# Side-chain changes in a minibinder against a Bacteroidales TPR protein

The target was a TPR end-of-group domain-containing protein from Bacteroidales, possibly a single domain of it.

Target sequence: MATKYKPDDYESYNNWGSALCELAQRSSREKAEVVFREAIDKFHKAIEYGGRSYNLACLHAIRNEKGESLKYLDRSLSGREVTVEFVEQDKDWRGLS

Starting binder sequence: SELREKLSRRAEEIAKRIQEFMRRAKTEEEREKGEMIWKRLQQIRAELAKAKSLEELKDVERKVEKAQLFLEAAEYAMAEREAEEAAAS

Predicted structure:
Amino acid sequence: MATKYKPDDYESYNNWGSALCELAQRSSREKAEVVFREAIDKFHKAIEYGGRSYNLACLHAIRNEKGESLKYLDRSLSGREVTVEFVEQDKDWRGLS
Amino acid sequence: SELREKLSRRAEEIAKRIQEFMRRAKTEEEREKGEMIWKRLQQIRAELAKAKSLEELKDVERKVEKAQLFLEAAEYAMAEREAEEAAAS
Repeated sequence: MATKYKPDDYESYNNWGSALCELAQRSSREKAEVVFREAIDKFHKAIEYGGRSYNLACLHAIRNEKGESLKYLDRSLSGREVTVEFVEQDKDWRGLS
Repeated sequence: SELREKLSRRAEEIAKRIQEFMRRAKTEEEREKGEMIWKRLQQIRAELAKAKSLEELKDVERKVEKAQLFLEAAEYAMAEREAEEAAAS
């Protein structure tokens, strides 16, 4: 039952985007850029279908794209998708300067 | 210690920025964000006062850095609202 809604299911797009983000982080610099753009597209699809913004914020933080990361972090915290304590422990934010 | 004093100064600077953010706030959402960040910062300051080891101080440092990040995110959203208001006037 859950799988019949995968194209329209924001959780499926989030899981897909997360897998792509992990792949990108293990990839060569060249390949990583392509894979990150694919991950961004999947996370935007998830948001379009009512999903959360937090994973997209994390992706931009990993990529050191501060403005975009702050935009989606604010949306995520305002929507109470995550707690401040959760973000404090999340390693994705350690590299953002 | 030197690290403790540095963190105390950084926390005070963030507190002043939160107060300025709260003075500029015009929406309930903005007030709620400012209050949330302020409350978290006071908890961090209490942890700083109790911290005794380098490990504990570095943990506090990470939390202070994140409090600044949360404030910057809230300031980003407020700046967008202010720009929209300026464009509409």

All structures and binding effects described here were computed, and none was measured.

## Ala73→Arg

Ala73, on the binder's third helix, packed against the target's Leu70, Leu73 and Asp74. Changing it to arginine was predicted to impair binding, and the starting design remained the running best. The variant had no reliable docked position. Arginine might in principle have paired with Asp74, but a long, charged side chain probably could not fit where a methyl group had nestled against leucines.

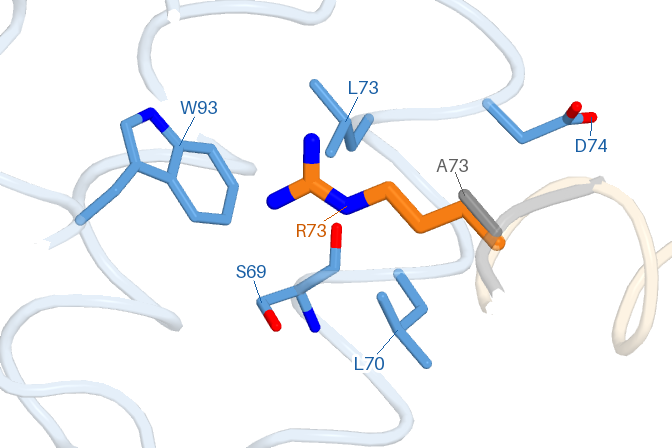
Ala73→Arg laid onto the earlier design's pose, with the old side chain in gray, the new one in orange, and the target's Ser69, Leu70, Leu73, Asp74 and Trp93 in blue. Dashes in these pictures mark polar contacts in a single prediction; some don't hold up in repeat predictions, and the text doesn't count them.

## Ala77→Met

One turn along the same helix, the binder's Ala77 only grazed the target's Asp74. Methionine here was expected to reduce affinity and was not kept. The complex could not be modelled with confidence, though a larger, greasy side chain would plausibly crowd the aspartate while offering its charge nothing.

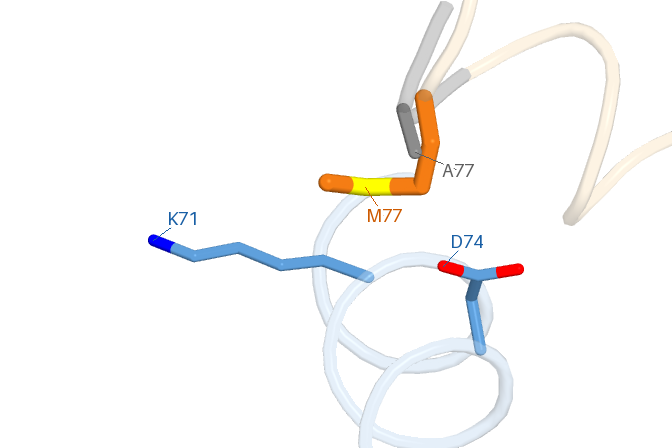
Ala77→Met, shown with the target's Lys71 and Asp74.

## Leu48→Met + Arg62→Thr

Leu48, on the binder's second helix, had no persistent contact with the target, while Arg62, on the third, hydrogen-bonded to the backbone of the target's Glu88. Together the changes were predicted to improve binding, and this variant became the running best.

Met48 also stayed clear of the target, and Thr62 only brushed Glu88. The hydrogen bond was evidently dispensable, but the contacts did not explain the gain, and neither change was tested alone.

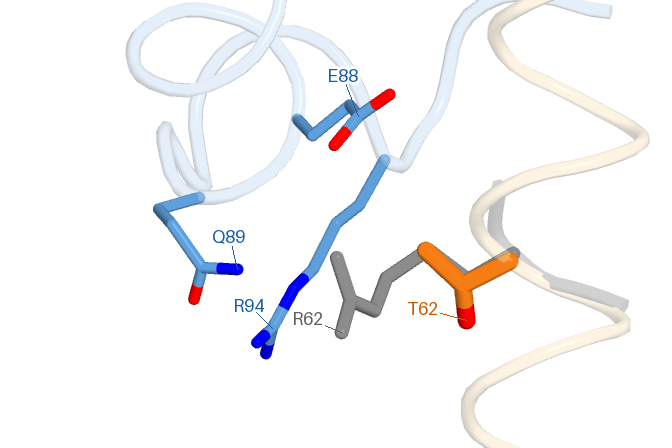
Arg62→Thr, shown with the target's Glu88, Gln89 and Arg94.

## Lys52→Arg

The binder's Lys52 lay in a loop and made no lasting contact with the target. With arginine in its place, predicted binding was essentially unchanged, so the lysine stayed. Arg52 did not engage the target either, and it preserved the positive charge.

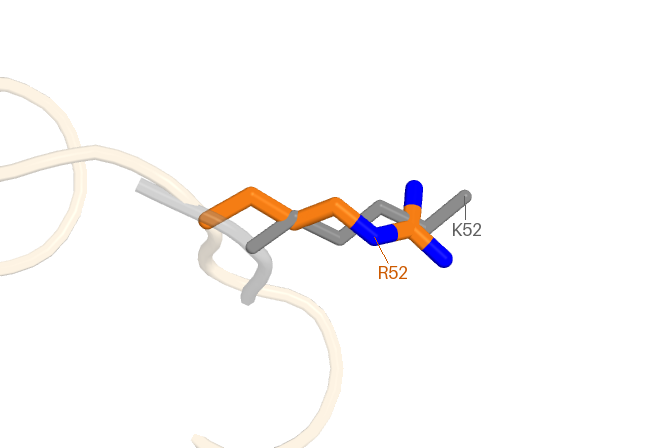
Lys52→Arg, with no target residue near enough to be drawn.

## Tyr76→Trp

Tyr76, on the binder's third helix, rested on the target's Gly67, Leu70 and Lys71. Tryptophan was expected to reduce affinity sharply and was discarded. No dependable pose emerged. Glycine can leave room for a ring to lie against a helix, but the broader, rigid indole may have exceeded that room.

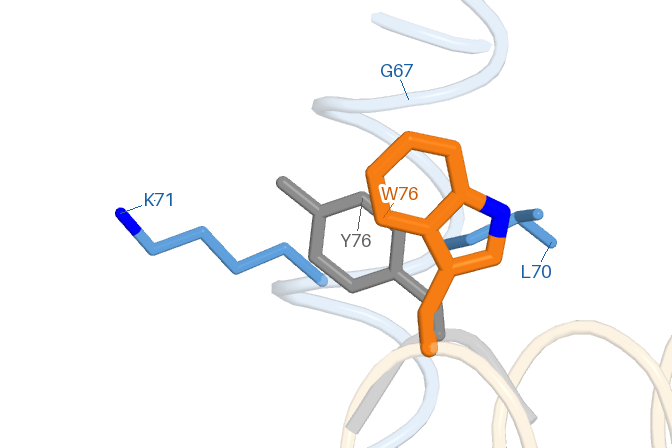
Tyr76→Trp, shown with the target's Gly67, Leu70 and Lys71.

## Leu69→Gln

The binder's Leu69, also on the third helix, sat against a hydrophobic patch formed by the target's Leu70, Leu73 and Trp93. A large loss of binding was predicted for glutamine, and leucine was retained. The variant's placement on the target was uncertain. Glutamine is comparable in size, but its amide needs hydrogen-bond partners that this patch was unlikely to supply.

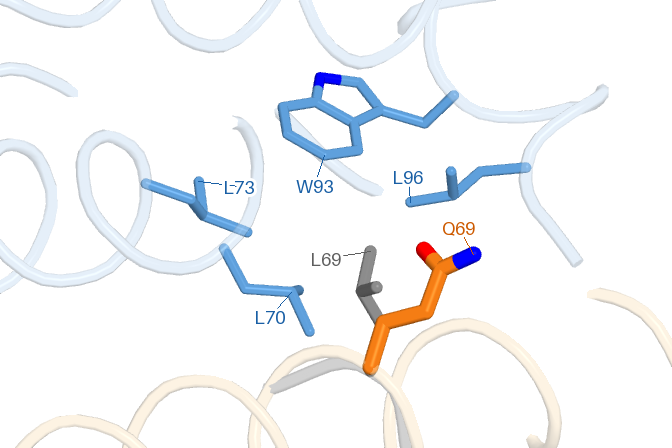
Leu69→Gln, shown with the target's Leu70, Leu73, Trp93 and Leu96.

## Leu69→Val + Phe70→Ile

Next to the binder's Leu69, which covered the target's Leu70, Leu73 and Trp93, Phe70 packed on the target's Leu77, Val84, Val87 and Glu88. The paired change was predicted to impair binding severely and was dropped.

No convincing complex was obtained. Both replacements were hydrophobic, but they were smaller and branched at the β-carbon, so they may have filled the surface poorly and suited the helix less well. Their separate effects could not be distinguished.

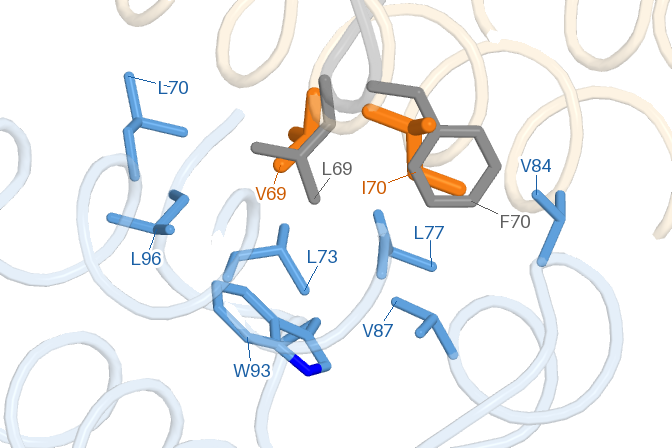
Leu69→Val + Phe70→Ile, shown with the target's Leu70, Leu73, Leu77, Val84, Val87, Trp93 and Leu96.

## Ala77→Ser

This variant put a hydroxyl on the binder's Ala77, which lay in glancing contact with the target's Asp74. Affinity was expected to fall, and the running best kept its alanine.

Ser77 did hydrogen-bond to Asp74, and the binder's Lys66 picked up contact with the target's Trp93. However, the binder's Ala73 lost the target's Leu73, and its Tyr76 lost the target's Leu70. An exposed hydrogen bond probably did not repay that packing. Together with the methionine result, this suggested that even modest additions to alanine disturbed the seating of the helix.

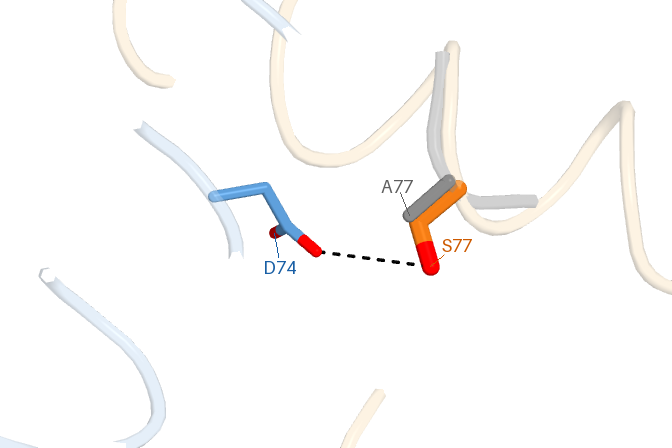
Ala77→Ser, shown with the target's Asp74.

## Lys66→Ile

The binder's Lys66, on the third helix, packed against the target's Glu88 without forming a steady salt bridge. Isoleucine was predicted to improve binding and was carried into the new running best.

Ile66 kept the Glu88 contact and added the target's Val87, suggesting that the site suited a compact hydrocarbon better than a flexible, charged chain. The surrounding interface shifted as well. On the binder's second helix, Glu32 gained a salt bridge to the target's Arg80, and Lys33 a hydrogen bond to its Ser78. The binder's Leu69 exchanged the target's Leu73 for Leu96, while the binder's Phe70 and Glu72 lost packing on the target's Glu88 and Leu70, respectively.

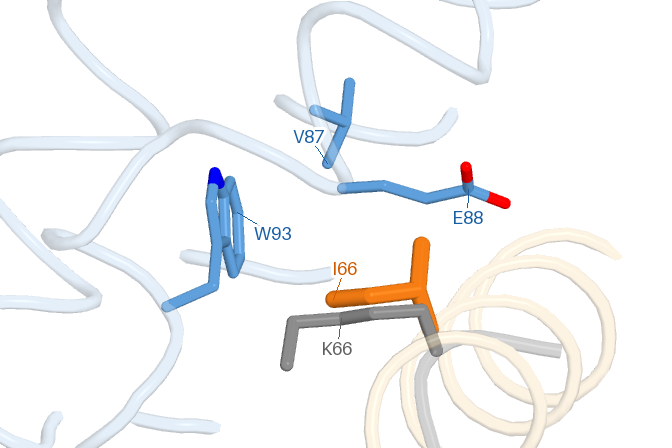
Lys66→Ile, shown with the target's Val87, Glu88 and Trp93.

## Phe70→Asn

The ring of the binder's Phe70 now lay among the target's Leu73, Leu77, Val84 and Val87. Asparagine was expected to reduce affinity greatly and was not adopted.

Asn70 made only faint contact with Leu77 and Val84. Although the binder's Leu69 regained the target's Leu70, the second helix lost its links from Glu29 to the target's Ser78, from Glu32 to Arg80 and from Arg40 to Val84. A small polar residue presumably left the hydrophobic hollow unfilled, loosening the neighboring helix too.

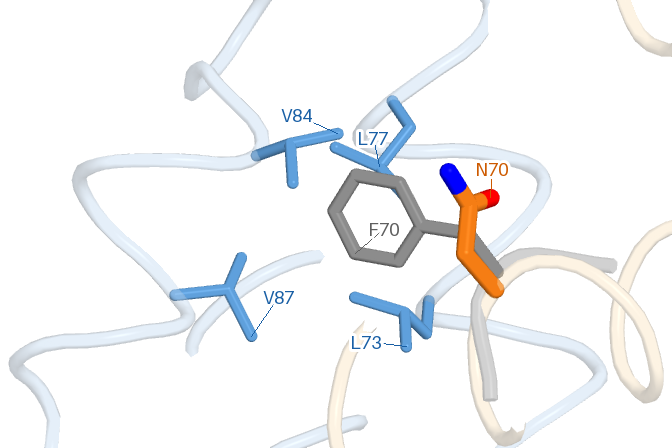
Phe70→Asn, shown with the target's Leu73, Leu77, Val84 and Val87.

## Glu65→Asn

Glu65, on the binder's third helix, had no stable contact with the target. The change to asparagine was expected to enhance affinity, and it joined the running best.

Asn65 packed against Ser97, the last residue of the target sequence. The binder's Leu69 moved from the target's Leu96 to Ser97, and its Met36 gained the target's Leu77. A shorter, neutral side chain may have approached the chain end more easily, although that end might look different in a longer protein.

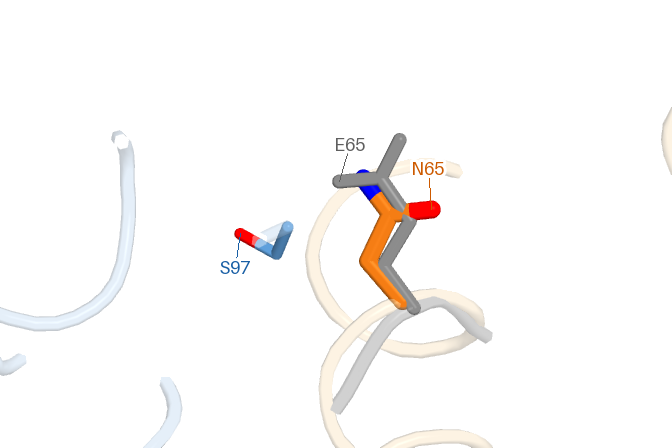
Glu65→Asn, shown with the target's Ser97.

## Glu75→Gln

The binder's Glu75, further along the third helix, did not consistently touch the target. Glutamine made no appreciable difference to predicted affinity and was not carried forward. It too stayed out of contact, so the charge here seemed to matter little.

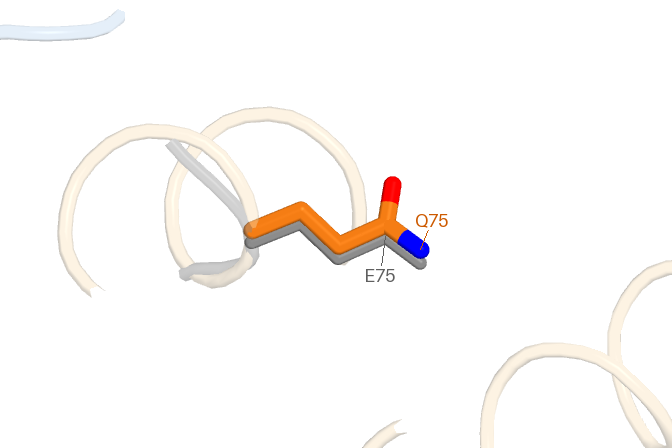
Glu75→Gln, with no target residue near enough to be drawn.

## Arg40→Phe

From the binder's second helix, Arg40 packed on the target's Val84 and Glu85 and formed salt bridges with Glu85 and Glu88. Phenylalanine was predicted to impair binding drastically, and arginine stayed. The variant found no well-defined binding position. An aromatic ring might have covered Val84, but it could not pair with the glutamates beside it.

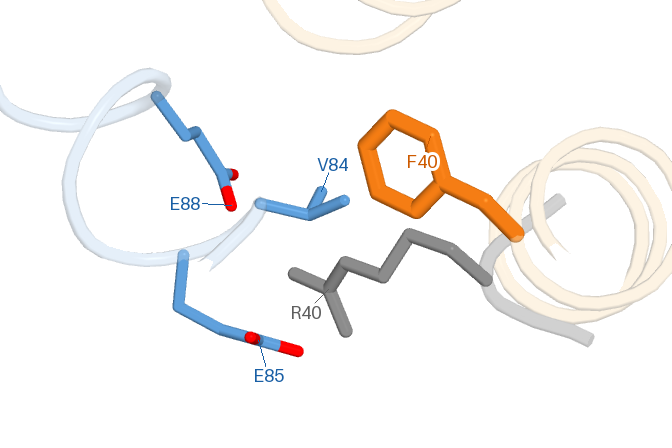
Arg40→Phe, shown with the target's Val84, Glu85 and Glu88.

## Glu29→Arg

Near the start of the binder's second helix, Glu29 hydrogen-bonded to the target's Ser78. Reversing its charge with arginine was expected to reduce affinity, leaving the running best as it was.

Arg29 scarcely reached Ser78. The binder's Lys33 also lost its hydrogen bond and packing with that serine, and its Met36 came off the target's Leu77. Arginine cannot accept a hydrogen bond as a carboxylate does, and it may have repelled Lys33, one turn away.

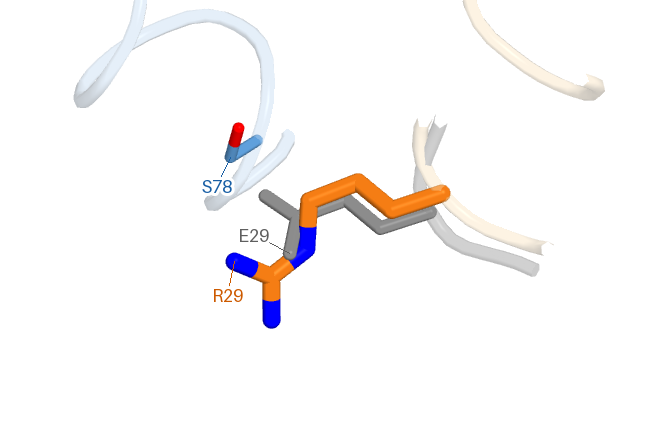
Glu29→Arg, shown with the target's Ser78.

## Arg40→Asp

Aspartate was next placed at the binder's Arg40, which lay over the target's Val84 and paired with its Glu85 and Glu88. Predicted binding deteriorated greatly, and the change was set aside.

Asp40 still packed on Val84, but the salt bridges were gone. The binder's Lys33 lost packing on the target's Ser78, its Asn65 and Leu69 left the target's Ser97, and its Glu29 came close to the like-charged target Asp74. A short acid facing glutamates probably replaced attraction with repulsion and shifted the binder.

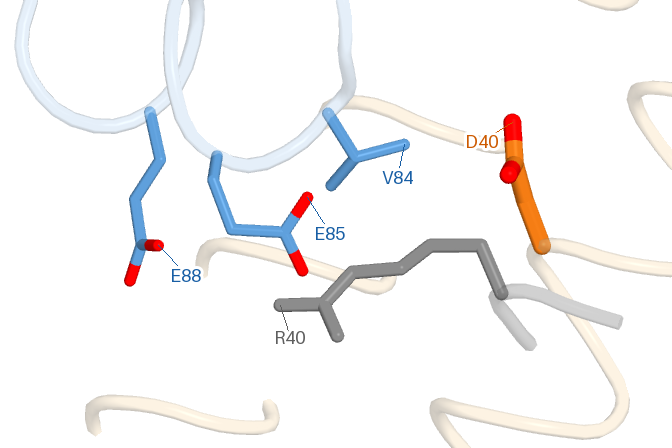
Arg40→Asp, shown with the target's Val84, Glu85 and Glu88.

## Leu69→Ser

In the running best, the binder's Leu69 packed on the target's Ser97. Serine at position 69 was expected to weaken affinity substantially and was not kept. The modelled docking was unreliable.

The Ser97 contact alone hardly explained so large an effect. Leucine had touched the target's hydrophobic patch in earlier designs, however, and the glutamine, serine and paired valine variants were all consistent with a need for its nonpolar bulk and shape.

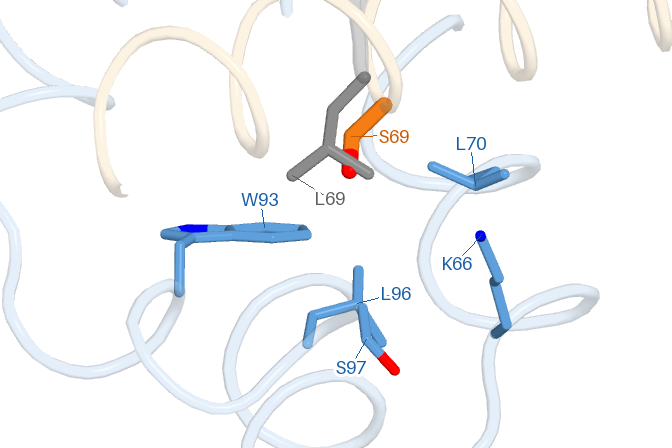
Leu69→Ser, shown with the target's Lys66, Leu70, Trp93, Leu96 and Ser97.

## Arg40→Lys

This change kept the positive charge of the binder's Arg40, which packed on the target's Val84 and Glu85 and bridged to Glu85 and Glu88. Lysine was predicted to impair binding severely, so arginine remained.

Lys40 preserved the salt bridges and the Val84 contact but no longer packed on Glu85. As with aspartate, the binder's Lys33 lost packing on the target's Ser78, and its Asn65 and Leu69 lost the target's Ser97. Charge alone was apparently insufficient. Arginine's extra reach and flat guanidinium group may have held the helices in a position that none of the replacements could maintain.

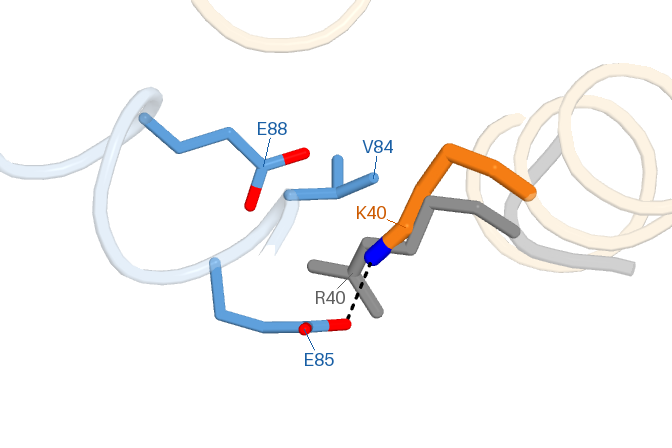
Arg40→Lys, shown with the target's Val84, Glu85 and Glu88.

## Tyr76→Met

By this stage the binder's Tyr76 made only slight contact with the target's Lys71. Methionine was expected to enhance affinity, and the variant became the running best.

Met76 packed on the target's Leu70 and Lys71, although the binder's Leu69 lost the target's Ser97. A slim, flexible side chain could probably settle against the leucine and the hydrocarbon part of the lysine more readily than the rings of tyrosine or tryptophan.

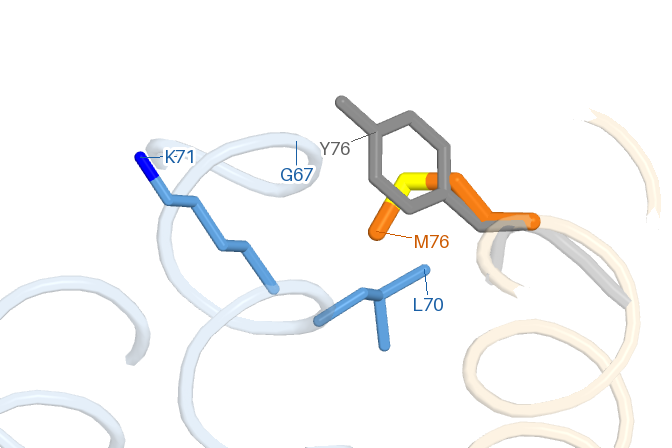
Tyr76→Met, shown with the target's Gly67, Leu70 and Lys71.

## The final design

The best design overall carried Leu48→Met + Arg62→Thr + Glu65→Asn + Lys66→Ile + Tyr76→Met. It was predicted to bind far better than the starting design, and its interface was modelled with confidence.

Final binder sequence: SELREKLSRRAEEIAKRIQEFMRRAKTEEEREKGEMIWKRLQQIRAEMAKAKSLEELKDVETKVNIAQLFLEAAEMAMAEREAEEAAAS

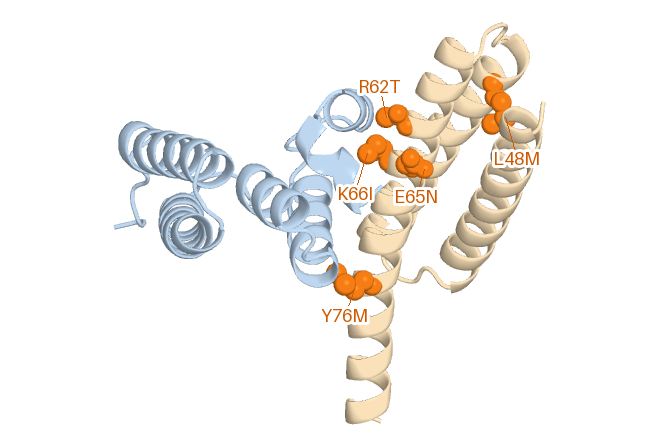
The final complex, with the target in pale blue, the binder in pale orange and the side chains that differ from the start as orange spheres.

## What the target wants from a binder

The predictions favored a closely fitted, nonpolar face on the binder's third helix. This meant a large aromatic residue at position 70, where phenylalanine covered the target's Leu73, Leu77, Val84 and Val87, and leucine at 69, against the target's Leu70. Around these, they favored a compact hydrophobe at binder position 66 against the target's Val87 and Glu88, and flexible methionine at 76 against its Leu70 and Lys71. Alanine was preferred at binder positions 73 and 77, near the target's Asp74, and neutral asparagine at 65, beside its Ser97.

On the second helix, the predictions favored arginine specifically at position 40, facing the target's Glu85 and Glu88, and glutamate at 29 for its Ser78. Other binder residues contributed contacts but were never varied: Glu32 with the target's Arg80, Lys33 with Asp74, Leu77 and Ser78, Met36 with Leu77 and Val84, Lys63 with Glu88, and Glu72 with the target's Lys66.

The predictions argued against smaller or polar residues at binder positions 69 and 70, added bulk at 73 and 77, tryptophan at 76, charge reversal at 29, and replacing Arg40, even with lysine. Conservative changes away from the target made little difference, and a new hydrogen bond was a poor trade when hydrophobic packing was lost with it.